# Substitutions in a minibinder against a nematode MANF homolog

The binder covers a patch formed by two helical segments and their connecting loop on the mesencephalic astrocyte-derived neurotrophic factor (MANF) homolog from Rhabditida. This surface mixes nonpolar tryptophan, methionine and proline side chains with charged lysines.

Target sequence: MVFSDMTWAVNLLVSLFLPYCLYAKRQESCEVCEKVLSDVIGNMAASDRSDASKIDEALREHCGGIKGKESKFCFYIGALPESATSIMNDVVKPLSWSMPVEKVCEKLRTMDSQICELKFDKSIDWKTVDLKKLRVKELKKILEDWGEECKGCTEKSEYVAKIVEMKPKYVKNEL

The starting design is a helical minibinder of 74 residues: DFFDSLYKVLSANGFQEIFYEFVEYDQWGDDDEEERRAIRRQVREILKFLLEEYKKKGDKKTVKIIKKLLKELQ

Here is the predicted structure of the unmutated complex.
């Protein structure tokens, strides 16, 4: 009787902690900020990544060519011509030090909470989604978040077809 | 300038994470003066160690940079 209690207690402790740790994964990630900055840095030549002026140029160029939630992020940091305020130095200087994007985005959150309130729509499981069952509003939202237009579209099937056409460009390909 | 020079010295010697902690606690931190003092002490100690290493190597240019960094850290 005595020797079985220690094994049982160890199993209980492991069972209690493992699910709790997995469940306690971060809920505060700044996903739009992290994506934009990662894309910009990842597309730069390695020799340019330590130059804040080159990062500034790359970020502004990237921001000029995107739409949707990512463009809203660009507006908030001052990377668009129409931006009212600019915190670009608080973005490009830490990036020139190779600071992890996650740390940079967390600092930006403390400066302007709107930055990390930007979220991509998460409700779509692209492996199982039936686009035909989504509402037209939801289909338009997908295209808007990608910065795509469905010119001349009047029926749901046309929106669905446009999303299918553009999906490989915006959704990670696991095929 | 100061942060760029500090970054180059620390990162070249394997102290890149210490540089990030310095930025986070000294420049970006809240008003917790004890943590700010602690990271500044740590960076000063690292720079004093590196100063002696670069003196041994005869790298007079880097020695001058480290002396300037130490002066600005007080």
């Amino acid at each position: 009787m005595v020797f079985s209690d220690m094994t049982w207690a160890v199993n209980l402790l492991v069972s209690l902690f493992l699910p709790y740790c997995l469940y306690a994964k971060r809920q505060e990630s700044c996903e739009v900020c992290e994506k934009v900055l990662s894309d910009v840095i990842g597309n730069m030549a390695a020799s340019d990544r330590s130059d804040a002026s080159k990062i500034d140029e790359a970020l502004r160029e990237h921001c000029g060519g995107i739409k949707g939630k990512e463009s809203k992020f660009c507006f908030y940091i001052g990377a668009l011509p129409e931006s009212a305020t600019s915190i670009m130095n608080d973005v490009v200087k830490p990036l020139s030090w190779s600071m992890p994007v996650e740390k940079v985005c967390e600092k930006l959150r403390t400066m302007d909470s709107q930055i990390c309130e930007l979220k991509f729509d998460k409700s779509i499981d692209w492996k199982t989604v039936d686009l035909k069952k989504l509402r037209v509003k939801e289909l338009k939202k997908i295209l808007e978040d990608w910065g795509e237009e469905c010119k001349g579209c009047t029926e749901k099937s046309e929106y669905v077809a446009k999303i299918v056409e553009m999906k490989p460009k915006y959704v990670k390909n696991e095929l | 300038d100061f942060f760029d020079s500090l970054y180059k010295v620390l990162s070249a010697n394997g102290f890149q994470e210490i540089f990030y902690e310095f930025v986070e606690y000294d420049q970006w931190g809240d008003d917790d003066e004890e943590e700010r003092r602690a990271i500044r002490r740590q960076v000063r100690e690292i720079l004093k160690f590196l100063l002696e290493e670069y003196k041994k190597k005869g790298d007079k240019k880097t020695v001058k940079i480290i002396k300037k960094l130490l002066k600005e850290l007080q």

Binder helices 1 and 2 face the target. Each design below alters the binder and is compared with the working design, the best one up to that point. All structures and outcomes come from computation, and none reflects a measurement of binding.

## 1. Tyr7 to Pro

Tyr7, in binder helix 1, rests against target Trp97 and hydrogen-bonds to its backbone. The predicted effect of proline here is strongly negative. No reliable binding pose emerges, plausibly because proline both removes the aromatic side chain and disrupts the helix.

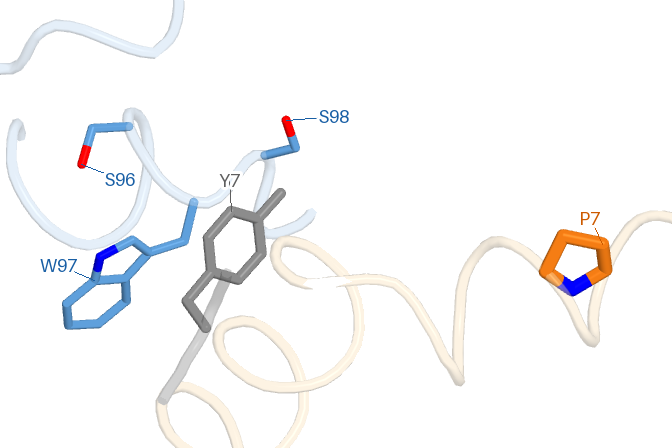
Tyr7 to Pro, overlaid on the earlier pose near target Ser96, Trp97 and Ser98, with the old side chain gray, the new one orange and target residues blue. Each close-up shows one of several predicted models, with close polar atoms joined by dashes; the text counts only contacts that most of the models share.

## 2. Asp4 to Val

Asp4, also in helix 1, forms a salt bridge with target Lys93 and a hydrogen bond with target Trp97. Valine is predicted to impair binding severely, and the binder cannot be placed with confidence. A likely reason is that a nonpolar side chain can supply neither interaction.

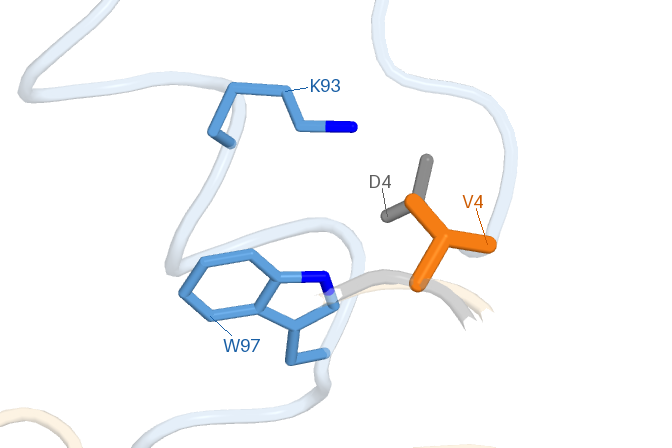
Asp4 to Val, overlaid on the earlier pose beside target Lys93 and Trp97.

## 3. Tyr7 to Phe and Trp28 to Asp

Tyr7 contacts target Trp97, while Trp28, in helix 2, lies against target Pro94, Met99 and Lys107. The pair is computed to be unfavorable and leaves the pose uncertain. Phenylalanine lacks the hydrogen-bonding hydroxyl, and aspartate puts a charge in place of a broad ring. Either change could be responsible.

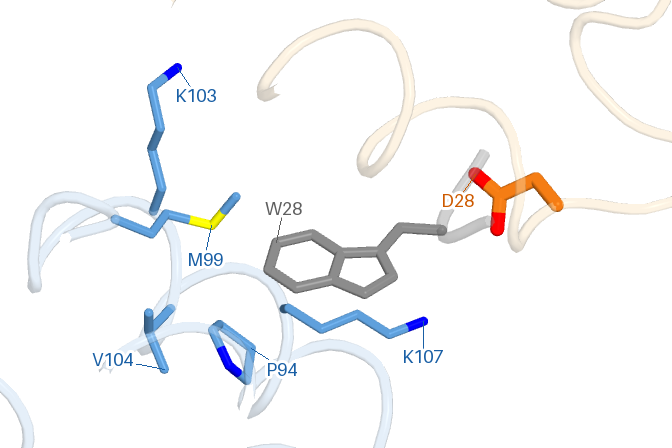
Trp28 to Asp, superimposed on the earlier pose among target Pro94, Met99, Lys103, Val104 and Lys107.

## 4. Phe3 to Ile and Val23 to Leu

Phe3 in helix 1 and Val23 in helix 2 both touch target Trp97, and Val23 also reaches target Met99. Together the substitutions have a large negative predicted effect, with no dependable pose. Both preserve nonpolar character, which suggests that shape matters at one or both positions.

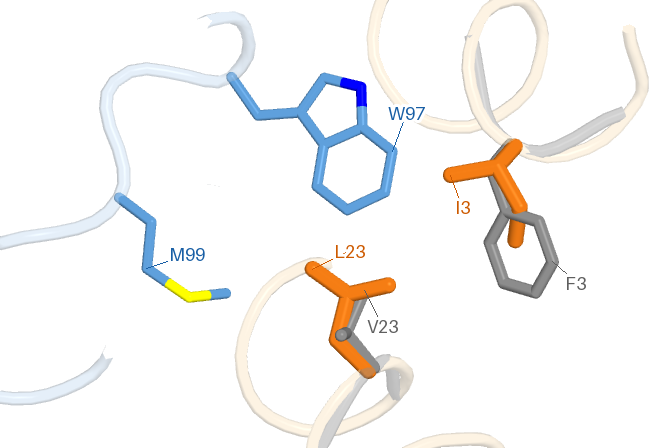
Phe3 to Ile and Val23 to Leu, overlaid on the earlier pose near target Trp97 and Met99.

## 5. Phe19 to Thr

Phe19, in helix 2, also sits against target Trp97. Threonine is computed to be highly unfavorable, and the binder's placement becomes unclear. The small, polar side chain probably cannot cover the tryptophan as a phenyl ring does.

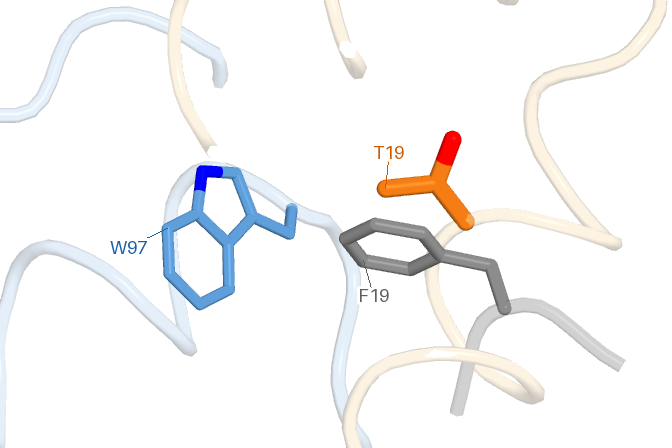
Phe19 to Thr beside target Trp97.

## 6. Ala38 to Glu

Ala38 lies in helix 3 and makes no consistent contact with the target. Predicted binding is essentially unchanged, so the starting sequence remains the working design. The pose shifts, but glutamate likewise stays clear of the target, which may explain the tolerance.

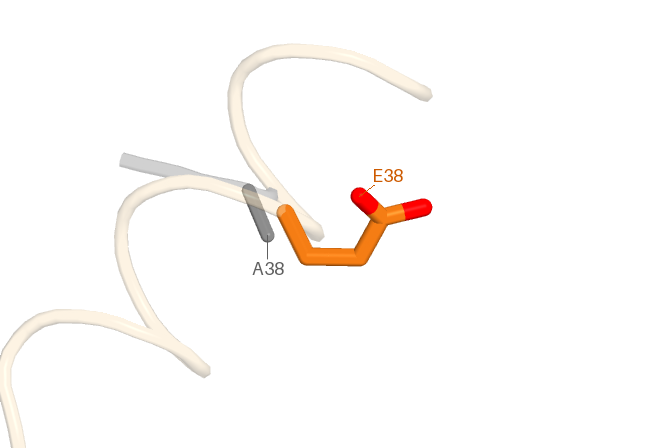
Ala38 to Glu, with no target residue close enough to draw.

## 7. Tyr20 to Trp

Tyr20, in helix 2, lies along target loop residues Ser98, Met99 and Pro100 and hydrogen-bonds to the backbone of target Trp97 and Ser98. Tryptophan is predicted to improve binding and enters the working design.

Trp20 keeps the loop packing and the bond to Trp97. The bond to Ser98 is lost, as is the contact of binder Val23 with target Met99. The larger ring may cover the loop better, although the contacts alone do not explain the gain.

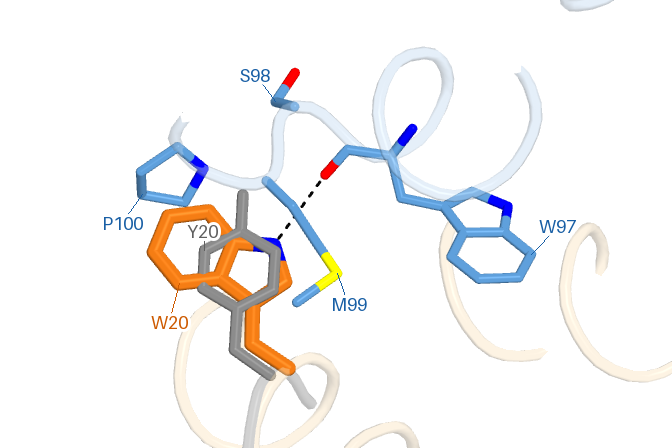
Tyr20 to Trp alongside target Trp97, Ser98, Met99 and Pro100.

## 8. Gln27 to Asn

Gln27, in helix 2, only grazes target Trp97. Shortening it to asparagine has a negative predicted effect. Asn27 makes no persistent target contact, which hints that reach matters here, although the lost contact is marginal.

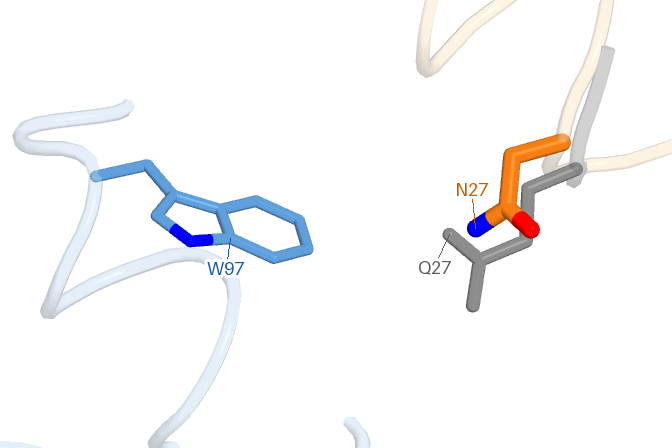
Gln27 to Asn near target Trp97.

## 9. Glu24 to Leu

Glu24, in helix 2, touches target Met99 and forms a salt bridge with target Lys103. Leucine is predicted to impair binding greatly.

In a shifted pose, Leu24 meets target Met99 and Lys107. Binder Val23 regains contact with Met99, while binder Trp28 loses it. The cost may come from this rearrangement, from the missing salt bridge, or from both.

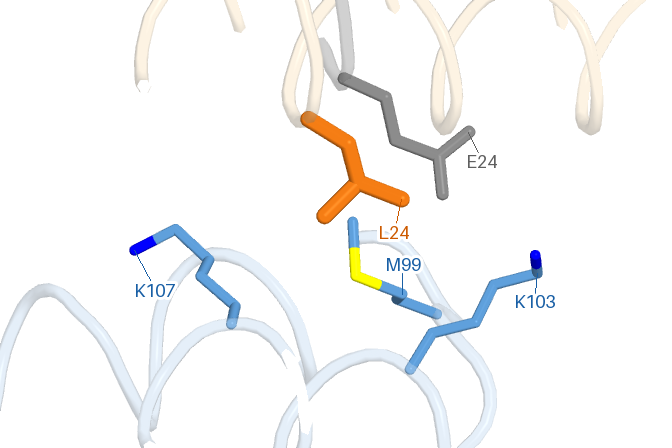
Glu24 to Leu near target Met99, Lys103 and Lys107.

## 10. Asp4 to Ile

Isoleucine replaces the aspartate that bonds to target Lys93 and Trp97. The substitution is computed to be very unfavorable and yields no trustworthy pose. Like valine, isoleucine is branched and nonpolar, so the loss of polar interactions is again a likely cause.

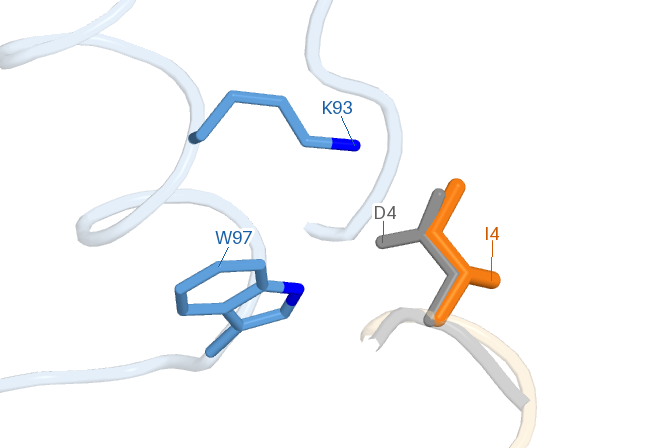
Asp4 to Ile, superimposed on the earlier pose beside target Lys93 and Trp97.

## 11. Asp4 to Glu and Phe19 to Asp

Asp4 pairs with target Lys93, and both Asp4 and Phe19 contact target Trp97. The predicted effect is strongly negative, and the pose is unresolved. Glutamate keeps the charge but lengthens the side chain, whereas aspartate brings charge to a nonpolar contact. The latter seems more disruptive chemically, but this design cannot separate them.

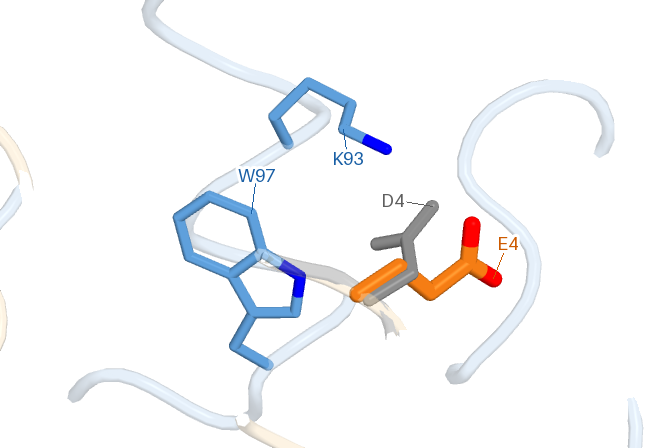
Asp4 to Glu, overlaid on the earlier pose near target Lys93 and Trp97.

## 12. Ser11 to Ala and Gln27 to Tyr

Ser11, in helix 1, has no regular target contact, and Gln27 merely brushes target Trp97. The combination is computed to be favorable, and both substitutions are carried forward.

Ala11 stays off the target. Tyr27 lies against target Lys93, Pro94 and Trp97 and hydrogen-bonds to the backbone of target Asn89. Binder Trp28 now touches target Asp90 and bonds to its backbone, and binder Val23 recovers target Met99. This wider coverage plausibly underlies the gain, although the design tests neither substitution alone.

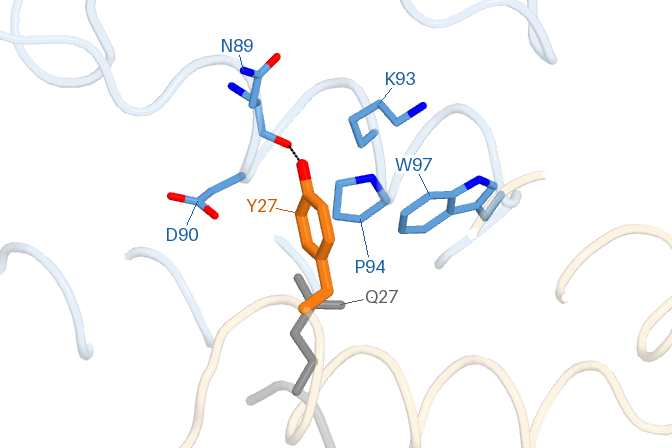
Gln27 to Tyr among target Asn89, Asp90, Lys93, Pro94 and Trp97.

## 13. Lys61 to Glu

Lys61, in helix 4, does not steadily engage the target. Reversing its charge is computed to be roughly neutral, and the change is not kept. Glu61 also makes no lasting contact. The salt bridge between binder Glu24 and target Lys103 disappears, suggesting that it contributes little in this design.

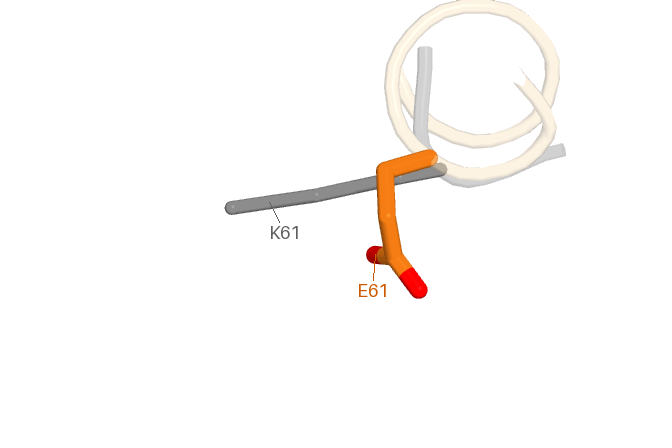
Lys61 to Glu, with no target residue near enough to show.

## 14. Asp4 to Gln and Trp28 to Val

Asp4 bonds to target Lys93 and Trp97. Trp28 spans target Asp90, Pro94, Met99, Val104 and Lys107, with a hydrogen bond to the Asp90 backbone. Replacing both is predicted to impair binding sharply, and no convincing pose remains. Glutamine cannot form the salt bridge and valine is probably too small to span this surface, but their individual costs are unknown.

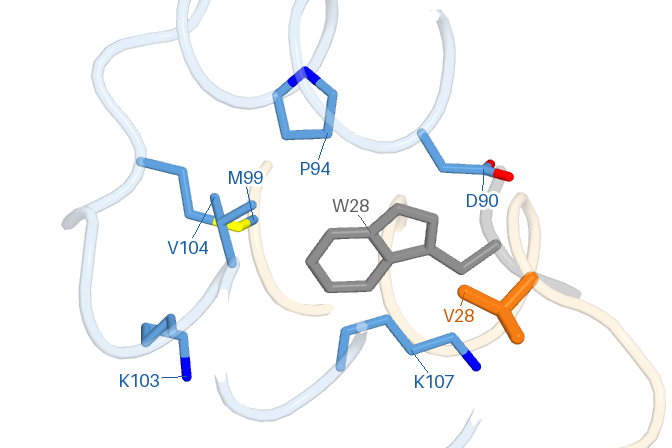
Trp28 to Val, overlaid on the earlier pose among target Asp90, Pro94, Met99, Val104 and Lys107.

## 15. Trp20 to Tyr

Trp20 covers the target loop from Ser98 to Pro100 and bonds to the backbone of target Trp97. Restoring tyrosine makes little predicted difference, and the working design retains tryptophan.

Tyr20 bonds to the backbone of target Trp97, Ser98 and Met99 and rests on Met99 and Pro100, while binder Glu24 loses its salt bridge. Hydrogen bonding may offset the smaller ring, so the advantage of tryptophan in design 7 appears to depend on the surrounding sequence.

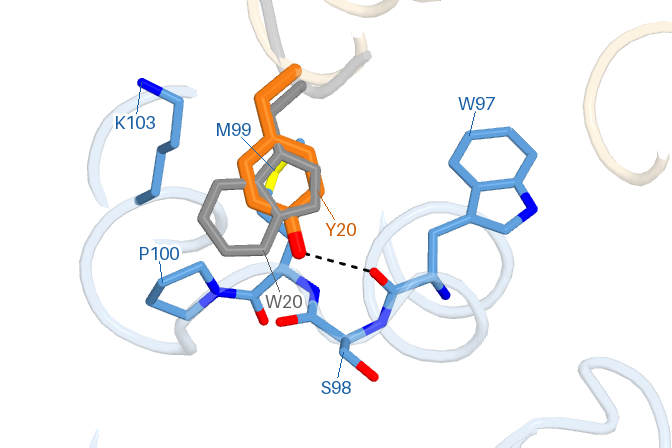
Trp20 to Tyr near target Trp97, Ser98, Met99, Pro100 and Lys103.

## 16. Glu24 to Lys and Asp31 to Pro

Glu24 forms the salt bridge with target Lys103, and Asp31 sits in a binder loop without stable target contact. The predicted effect is positive, and both substitutions join the working design.

Neither new residue consistently touches the target, but the backbone of binder Trp28 gains a hydrogen bond to target Lys107. Proline might stiffen the nearby loop, or lysine might adjust helix 2, so neither can be credited alone. The salt bridge appears dispensable, making rearranged packing the likelier explanation for design 9.

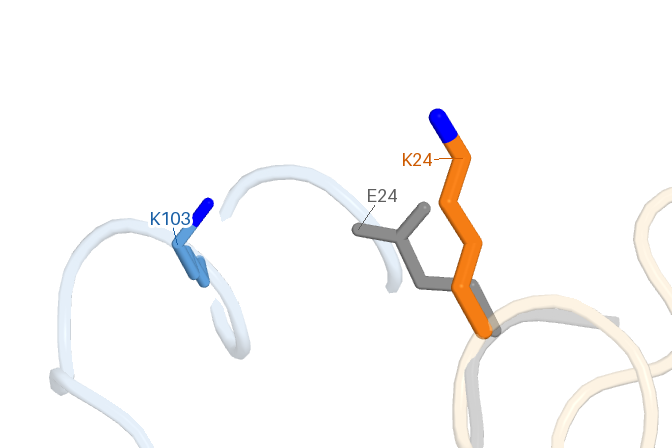
Glu24 to Lys near target Lys103.

## 17. Ala11 to Ser

Ala11, which has no sustained target contact, reverts to serine. Predicted binding stays about level, and alanine is retained. Serine also stays off the target, and this indifference points to Tyr27 as the main source of the gain in design 12.

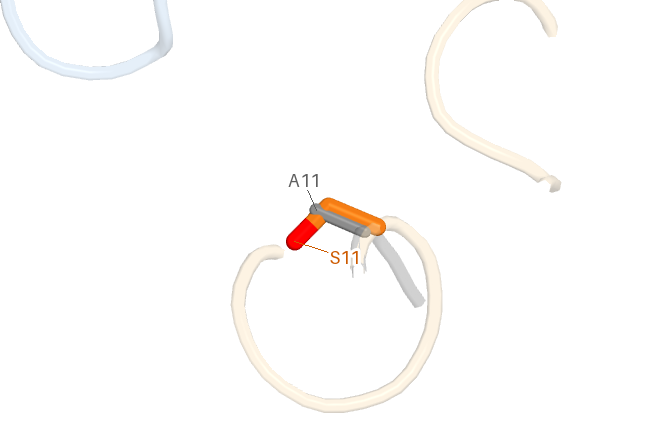
Ala11 to Ser, with no target residue within drawing range.

## 18. Trp20 to Tyr and Trp28 to Phe

Trp20 lies over the target loop. Trp28 covers target Pro94, Met99 and Val104 and both touches and hydrogen-bonds to target Asp90 and Lys107. The smaller rings are computed to be highly unfavorable together.

Tyr20 bonds to the target backbone from Trp97 to Met99 but packs only against Met99. Phe28 touches target Pro94, Met99, Lys107 and Met111 without hydrogen bonding. Binder Glu17 gains a salt bridge to target Lys103, while binder Tyr7 loses a hydrogen bond to target Ser98 and binder Tyr27 leaves target Pro94. Because Tyr20 alone is neutral in design 15, Phe28 is the likelier cause, though a joint effect remains possible.

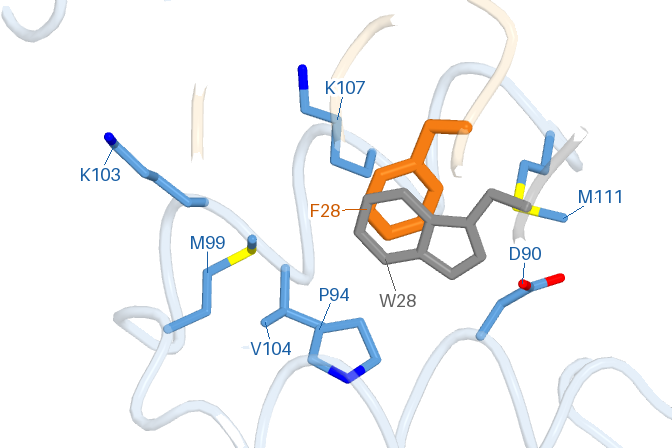
Trp28 to Phe among target Asp90, Pro94, Met99, Val104, Lys107 and Met111.

## The final design

Design 16 is the best overall, with a confidently modelled interface and far better predicted binding than the start. It carries Ser11 to Ala, Tyr20 to Trp, Glu24 to Lys, Gln27 to Tyr and Asp31 to Pro.

Final sequence: DFFDSLYKVLAANGFQEIFWEFVKYDYWGDPDEEERRAIRRQVREILKFLLEEYKKKGDKKTVKIIKKLLKELQ

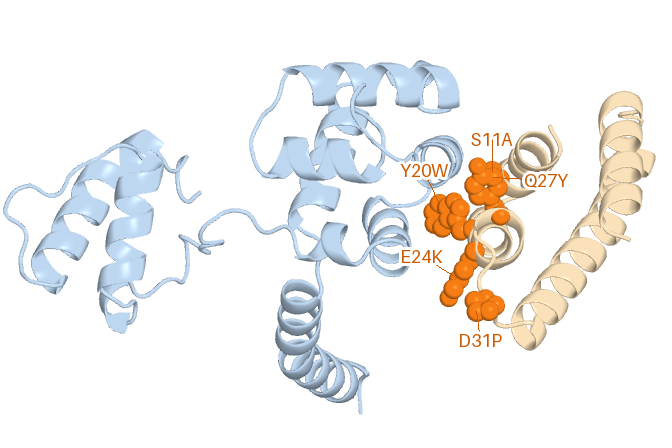
The final complex, with the target pale blue, the binder pale orange and side chains that differ from the start as orange spheres.

## What the predictions favor

The predictions favor a close-fitting nonpolar enclosure for target Trp97, built from binder Phe3, Tyr7, Phe19, Val23 and Tyr27. At its edge they favor aspartate at position 4, linking target Lys93 and Trp97. Binder Asp1 also pairs with Lys93, but its importance is untested.

Along helix 2, large aromatic side chains that can also hydrogen-bond are preferred. Tryptophan or tyrosine at position 20 covers the target loop, tyrosine at 27 reaches target Asn89, and tryptophan at 28 bridges the target helices from Asp90 to Lys107. Positions 11, 38 and 61 tolerate the substitutions tried, and a salt bridge to target Lys103 appears optional.

The predictions argue against proline at binder position 7, branched nonpolar residues at 4, a small polar residue at 19, leucine at 24 and a shorter side chain at 27. On the evidence of paired substitutions only, they also disfavor reshaping Phe3 and Val23 together or replacing Trp28 with a smaller residue.